The target is an N-acetyltransferase from Spirochaetales.

Target sequence: MDYYETDFGFAYGKQDANPLGRVEIHLNDAGNLVIDHTEVEPSLRGEGRARALVMLVVARARKEGRLIVPKCPYAARVLSGEPELRSLIAPL

Starting minibinder sequence: QLEGLSEKEKKERIKYLFYYALYYILEYYKKNGGDPREAARRALKEVGLEELLSRVTEEDAEQLVEVAERAEREDFEEADRLFDRIMRRILA

Backbone model:
């Protein structure tokens, strides 16, 4: 099992099978990374996989000098919970 | 905060601010002895939406706490579905 980049964002699982977890993103007109959806298979809940997927978006945002727009409840909660992550949230 | 925006833009901005409120509502709910209405009041104040509290019923406040709890427990589909339902009602 591994994390890998996809055309919709990032995934967790084996690349030859349906992903066991995913974070779906897109780039909006302002140049911000929008997190549209985060999920993992119920059997993987509480193992840190969903957080790791969101953190891959954080890493990409930092590498590309972008901010993040969380448009799902999970991602918004993760990004709001720590000052260093909150600083990446696009201004309101 | 909302001055000069179209109706559509106002609704999108308000929904976006509610994503941020999800972090605060659960934190205040835990601190305030499990009072959803008080938690909602404080959360909306944090994100600059205190004026909208009159549109947030006691049931809405309870459900917003539930959204945040489900997101924390990685119950993604139900958290997303419930949040969208609440937002459609508040922003109708």
């Amino acid at each position: 099992m591994d994390y890998y980049e996809t055309d919709f964002g990032f995934a967790y699982g084996k690349q030859d099978a349906n992903p066991l977890g995913r974070v779906e993103i897109h780039l909006n007109d302002a140049g911000n990374l929008v997190i549209d959806h985060t999920e993992v298979e119920p059997s993987l809940r509480g193992e840190g996989r969903a957080r790791a997927l969101v953190m891959l978006v954080v890493a990409r945002a930092r590498k590309e000098g972008r901010l993040i727009v969380p448009k799902c409840p999970y991602a918004a909660r993760v990004l709001s919970g720590e000052p260093e992550l909150r600083s990446l949230i696009a201004p309101l | 905060q909302l001055e000069g925006l179209s109706e559509k833009e106002k609704k999108e901005r308000i929904k976006y601010l509610f994503y941020y409120a999800l972090y605060y509502i659960l934190e205040y709910y835990k601190k305030n002895g499990g009072d959803p209405r008080e938690a909602a009041r404080r959360a909306l104040k944090e994100v600059g939406l205190e004026e909208l509290l009159s549109r947030v019923t006691e049931e809405d406040a309870e459900q917003l706490v539930e959204v945040a709890e489900r997101a924390e427990r990685e119950d993604f589909e139900e958290a997303d579905r419930l949040f969208d339902r609440i937002m459609r009602r508040i922003l109708a």

All structures and binding effects described here are computed predictions, not measurements.

When R13L is put into the starting binder, which serves as the initial reference, predicted affinity falls sharply. In helix 1 of the binder, R13 packs against the target's terminal L92 and hydrogen-bonds to its backbone. Leucine cannot form that bond, which may contribute, but the mutant yields no reliable bound model in which to check.

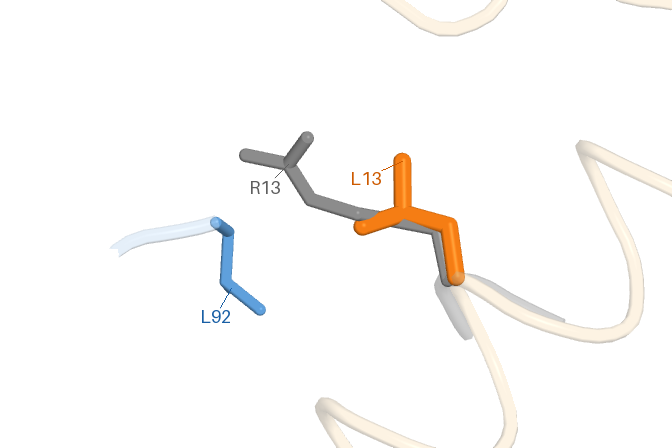
R13L beside target L92, with the old side chain in gray, the new one in orange and target residues in blue. These views use one predicted model apiece and draw its polar contacts as dashes; the text goes by what most predictions agree on, which may be fewer bonds.

A71I is evaluated for its effect on binding, and the computed call is unfavorable. Binder A71, in helix 4, rests on target P73, and isoleucine reaches target Y74 as well. However, binder Y16 and Y20 both lose hydrogen bonds to the backbone of target A90, suggesting that the added bulk shifts how the binder sits.

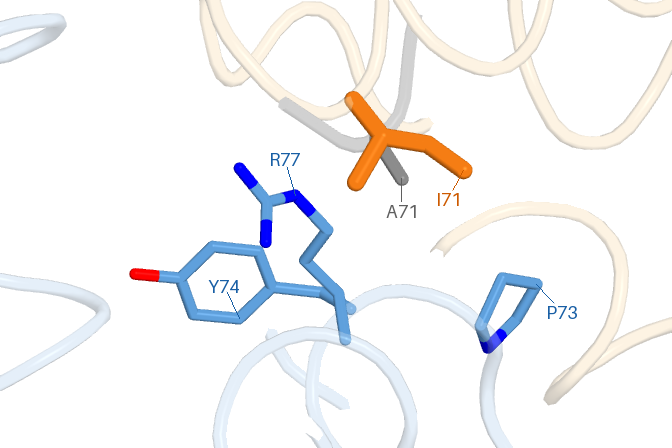
A71I with target P73, Y74 and R77.

The modelled interface after F76W is much less stable. Binder F76, in helix 5, lies against target T38, E39, V40, A50 and Y74. The larger indole may not fit among them, although the mutant's placement is too uncertain to show this.

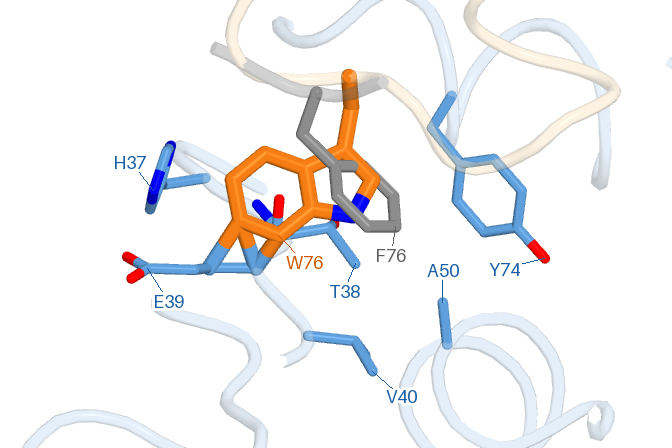
F76W with target H37, T38, E39, V40, A50 and Y74.

Binding is evaluated for Y16F, which is predicted to hurt it. In helix 1, phenylalanine preserves the tyrosine's packing on target V69 and L92 but lacks the hydroxyl that bonds to the backbone of target A90. That missing bond is the likeliest cost.

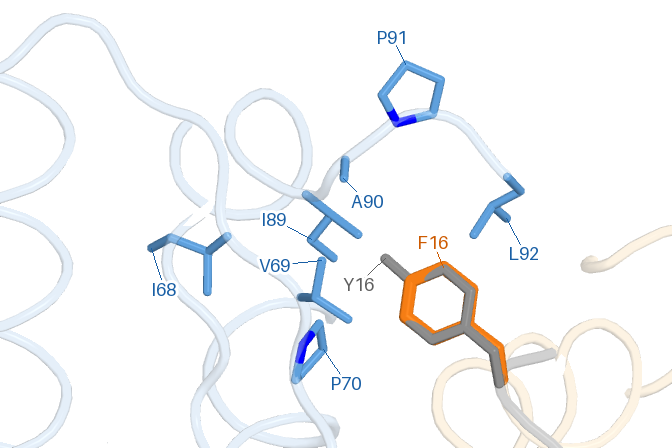
Y16F with target I68, V69, P70 and I89 through L92.

The change Y19L gives a tighter predicted hold on the target. Binder Y19, in helix 1, hydrogen-bonds to the backbone of target K71 and packs on target K71, C72, P73 and A76. Leucine gives up the bond and the C72 contact but keeps the rest. Elsewhere, binder E77 replaces D75 in a salt bridge with target R45, and binder E27 loses its bridge to target R77. A compact nonpolar side chain may seat better against the proline, though the contacts alone do not account for the gain. This mutant becomes the reference.

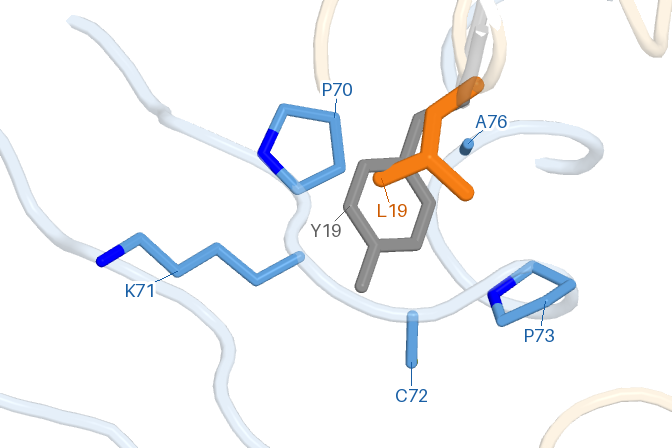
Y19L with target P70, K71, C72, P73 and A76.

With D80N in the binder, predicted affinity holds about level. In the reference, this helix 5 aspartate only grazes target H37, C72 and P73, and asparagine does the same. Its charge appears to matter little.

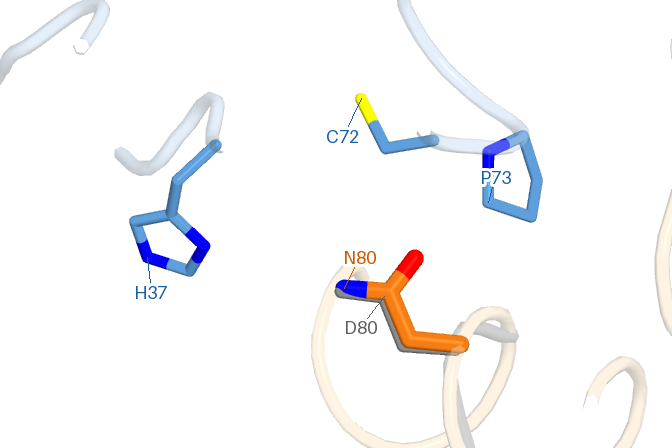
D80N with target H37, C72 and P73.

For A71Y, the computed call on binding is strongly unfavorable. The binder's alanine now lies against target P73 and R77, and with tyrosine in its place no dependable complex emerges. As with isoleucine, insufficient room is a reasonable inference.

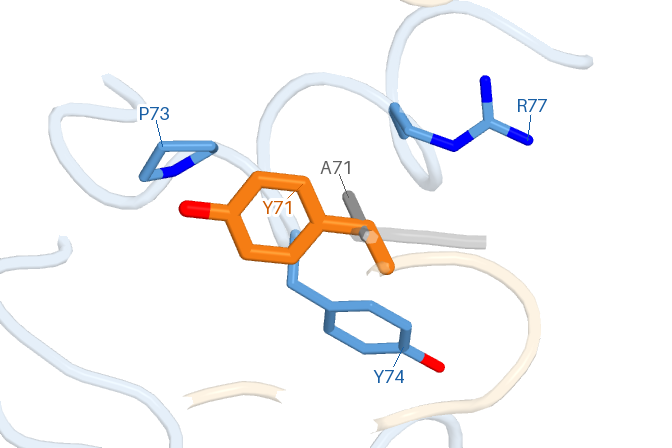
A71Y with target P73, Y74 and R77.

After F76V, the modelled interface is less stable. In the reference, the binder's ring covers target T38, E39, V40, R45, A50 and Y74, whereas valine reaches only T38 and Y74. It apparently surrenders packing without offering a polar bond in return.

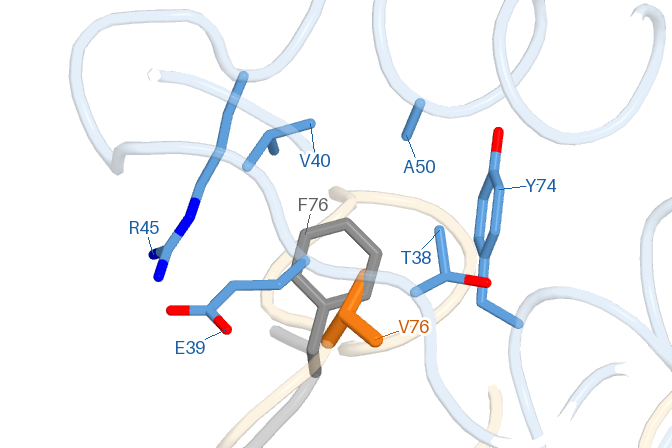
F76V with target T38, E39, V40, R45, A50 and Y74.

Evaluation of L19K predicts that it hurts binding severely. Lysine restores a hydrogen bond to the backbone of target K71 but loses contact with target P73 and A76. Leucine and tyrosine both touch those residues, so nonpolar packing there seems more valuable than the bond. A positive charge beside the target's lysine may add to the penalty.

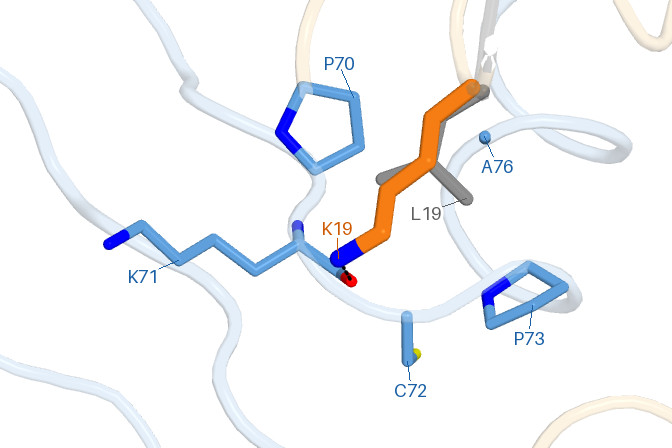
L19K with target P70, K71, C72, P73 and A76.

The change F76H leaves the predicted hold neither appreciably tighter nor looser. Histidine packs on target T38, E39 and Y74, losing V40, R45 and A50, but adds a hydrogen bond to the T38 backbone. That bond plausibly offsets the reduced packing. The reference keeps its phenylalanine.

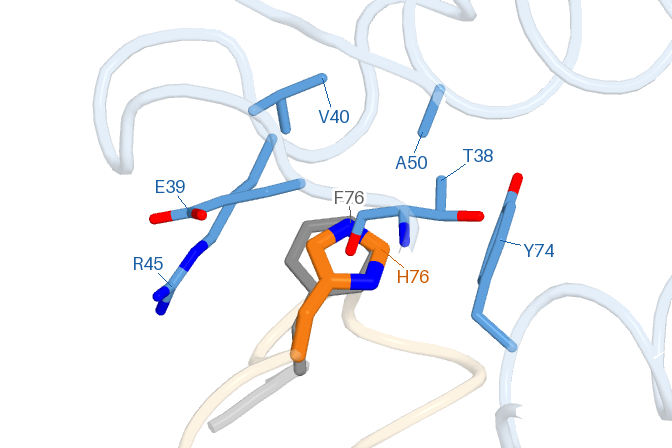
F76H with target T38, E39, V40, R45, A50 and Y74.

When L17I is introduced, predicted affinity stays about the same. Binder L17, in helix 1, touches target L92, while isoleucine makes no persistent contact with the target. This contact seems dispensable, perhaps because binder R13 and Y16 also cover L92.

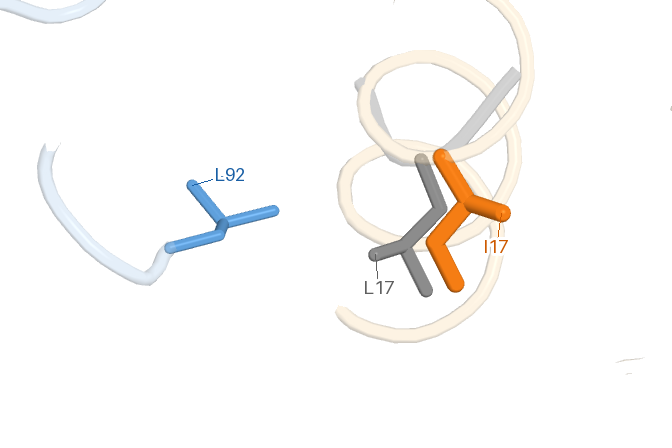
L17I with target L92.

A71V is assessed for binding, and the prediction is unfavorable. Valine adds target Y74 to the alanine's contacts with P73 and R77, but binder L19 leaves target A76, and binder Y20 and L22 lose hydrogen bonds to target A90 and R77, respectively. Even a modest increase in size at this position appears to disturb helix 1.

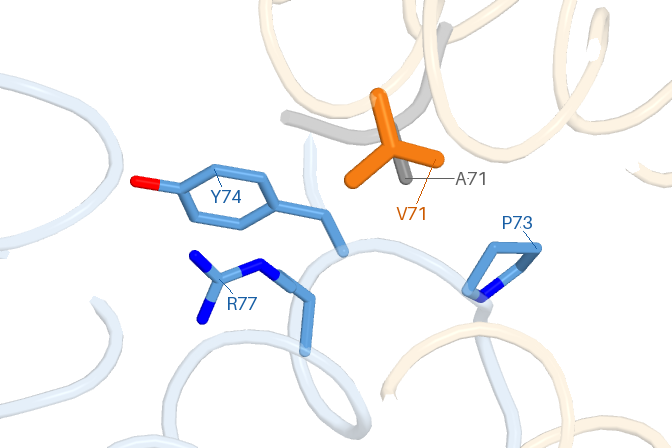
A71V with target P73, Y74 and R77.

The modelled interface after A79Q is about as stable as before. Binder A79, in helix 5, scarcely reaches target P73, whereas glutamine packs on target P73 and Y74 and hydrogen-bonds to the Y74 backbone. Meanwhile, binder L19 loses target A76 and binder E77 loses its salt bridge to target R45. These effects may cancel, and the change is not retained.

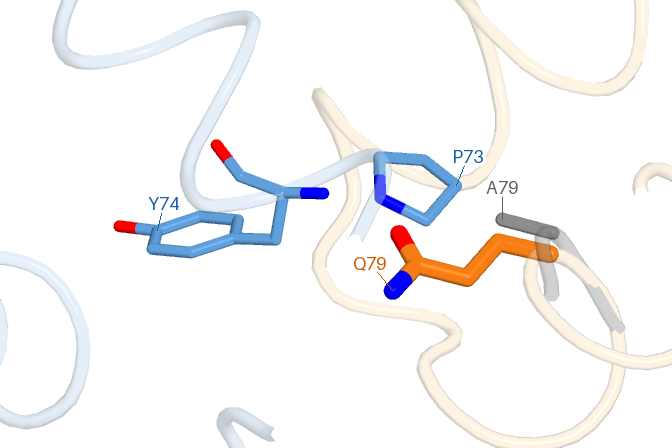
A79Q with target P73 and Y74.

Binding is evaluated for Y23I, which is expected to weaken it. Binder Y23, in helix 1, lies over target S80 and G81. Isoleucine keeps S80, reaches target R86 and I89, and forms a hydrogen bond from its backbone to target R77, but it leaves G81. Binder R13 also stops packing on target L92. A flat ring may suit the shallow surface at the glycine better than a branched side chain does.

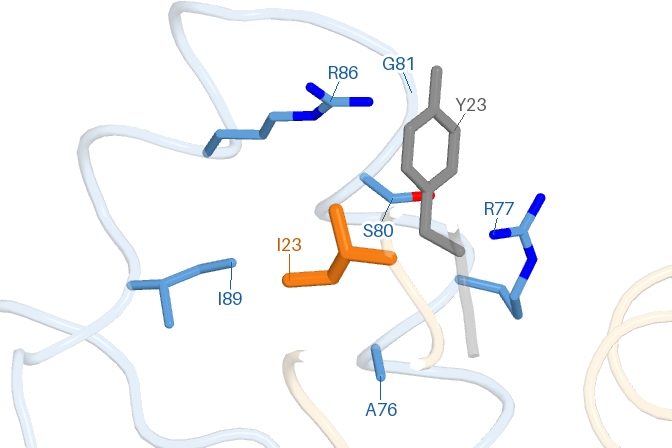
Y23I with target A76, R77, S80, G81, R86 and I89.

The change F76A loosens the predicted hold. Alanine only brushes target T38 and Y74, and although binder E74 now packs on target A50, this seemingly does not replace the ring. Like valine, alanine has no side-chain group that could bond to the T38 backbone.

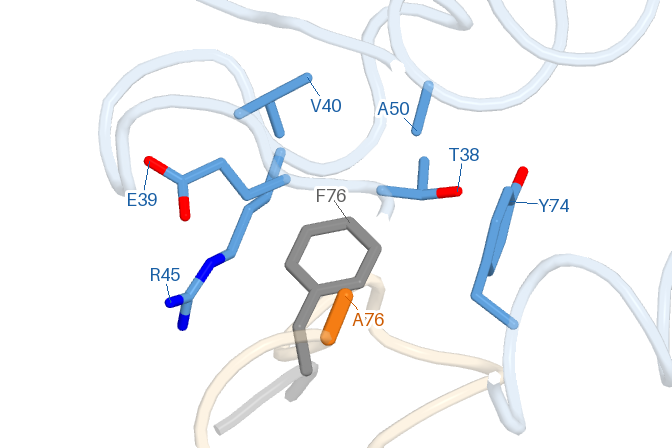
F76A with target T38, E39, V40, R45, A50 and Y74.

When F76N is put into the binder, predicted affinity rises. Asparagine retains packing only on target Y74, but its amide hydrogen-bonds to the backbone of target T38. Binder E74 gains contact with target A50, binder E72 with target R77, and binder L19 with target C72, while binder Y20 and L22 lose their hydrogen bonds to the target. The first two gains also occur with alanine, and the T38 bond also occurs with histidine. The benefit may therefore require both that bond and a side chain small enough to let its neighbors close in. This mutant becomes the reference.

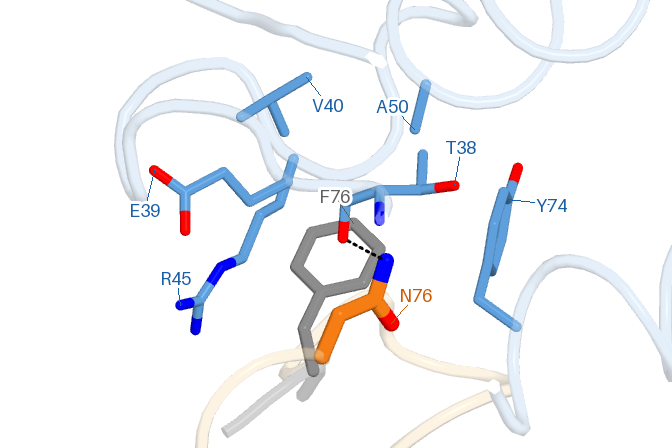
F76N with target T38, E39, V40, R45, A50 and Y74.

The best design overall is Y19L+F76N. It is predicted to bind far better than the starting binder, and its interface is modelled with confidence.

Final sequence: QLEGLSEKEKKERIKYLFLYALYYILEYYKKNGGDPREAARRALKEVGLEELLSRVTEEDAEQLVEVAERAEREDNEEADRLFDRIMRRILA

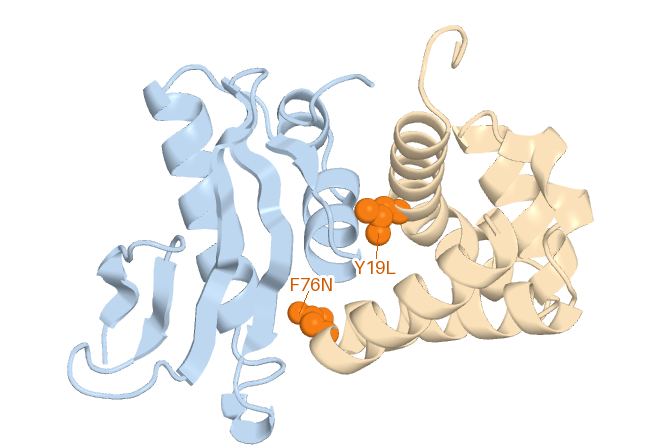
The final complex, with the target in pale blue, the binder in pale orange and the side chains that differ from the start as orange spheres.

The predictions favor a binder that surrounds target P73 with nonpolar side chains, here L19, L22, V67, A71 and F83. Leucine is preferred to tyrosine at binder position 19, where lysine should be avoided. Position 71 is best kept as alanine, since valine, isoleucine and tyrosine all lower predicted affinity.

At binder position 76, the models favor a small polar side chain that bonds to the backbone of target T38. Asparagine does best, histidine matches phenylalanine, and alanine, valine and especially tryptophan do worse. In the final model, binder E74 and D75 engage target R45 and binder E72 pairs with target R77, although none of these acidic residues is tested by substitution.

Along helix 1, the predictions favor keeping R13 bonded to target L92 and the Y23 ring over target S80 and G81. Tyrosine is preferred to phenylalanine at position 16, even though its bond to target A90 is absent from the final model. Binder positions 17, 79 and 80 each tolerate the one change tried, and additional contacts alone do not reliably improve predicted binding.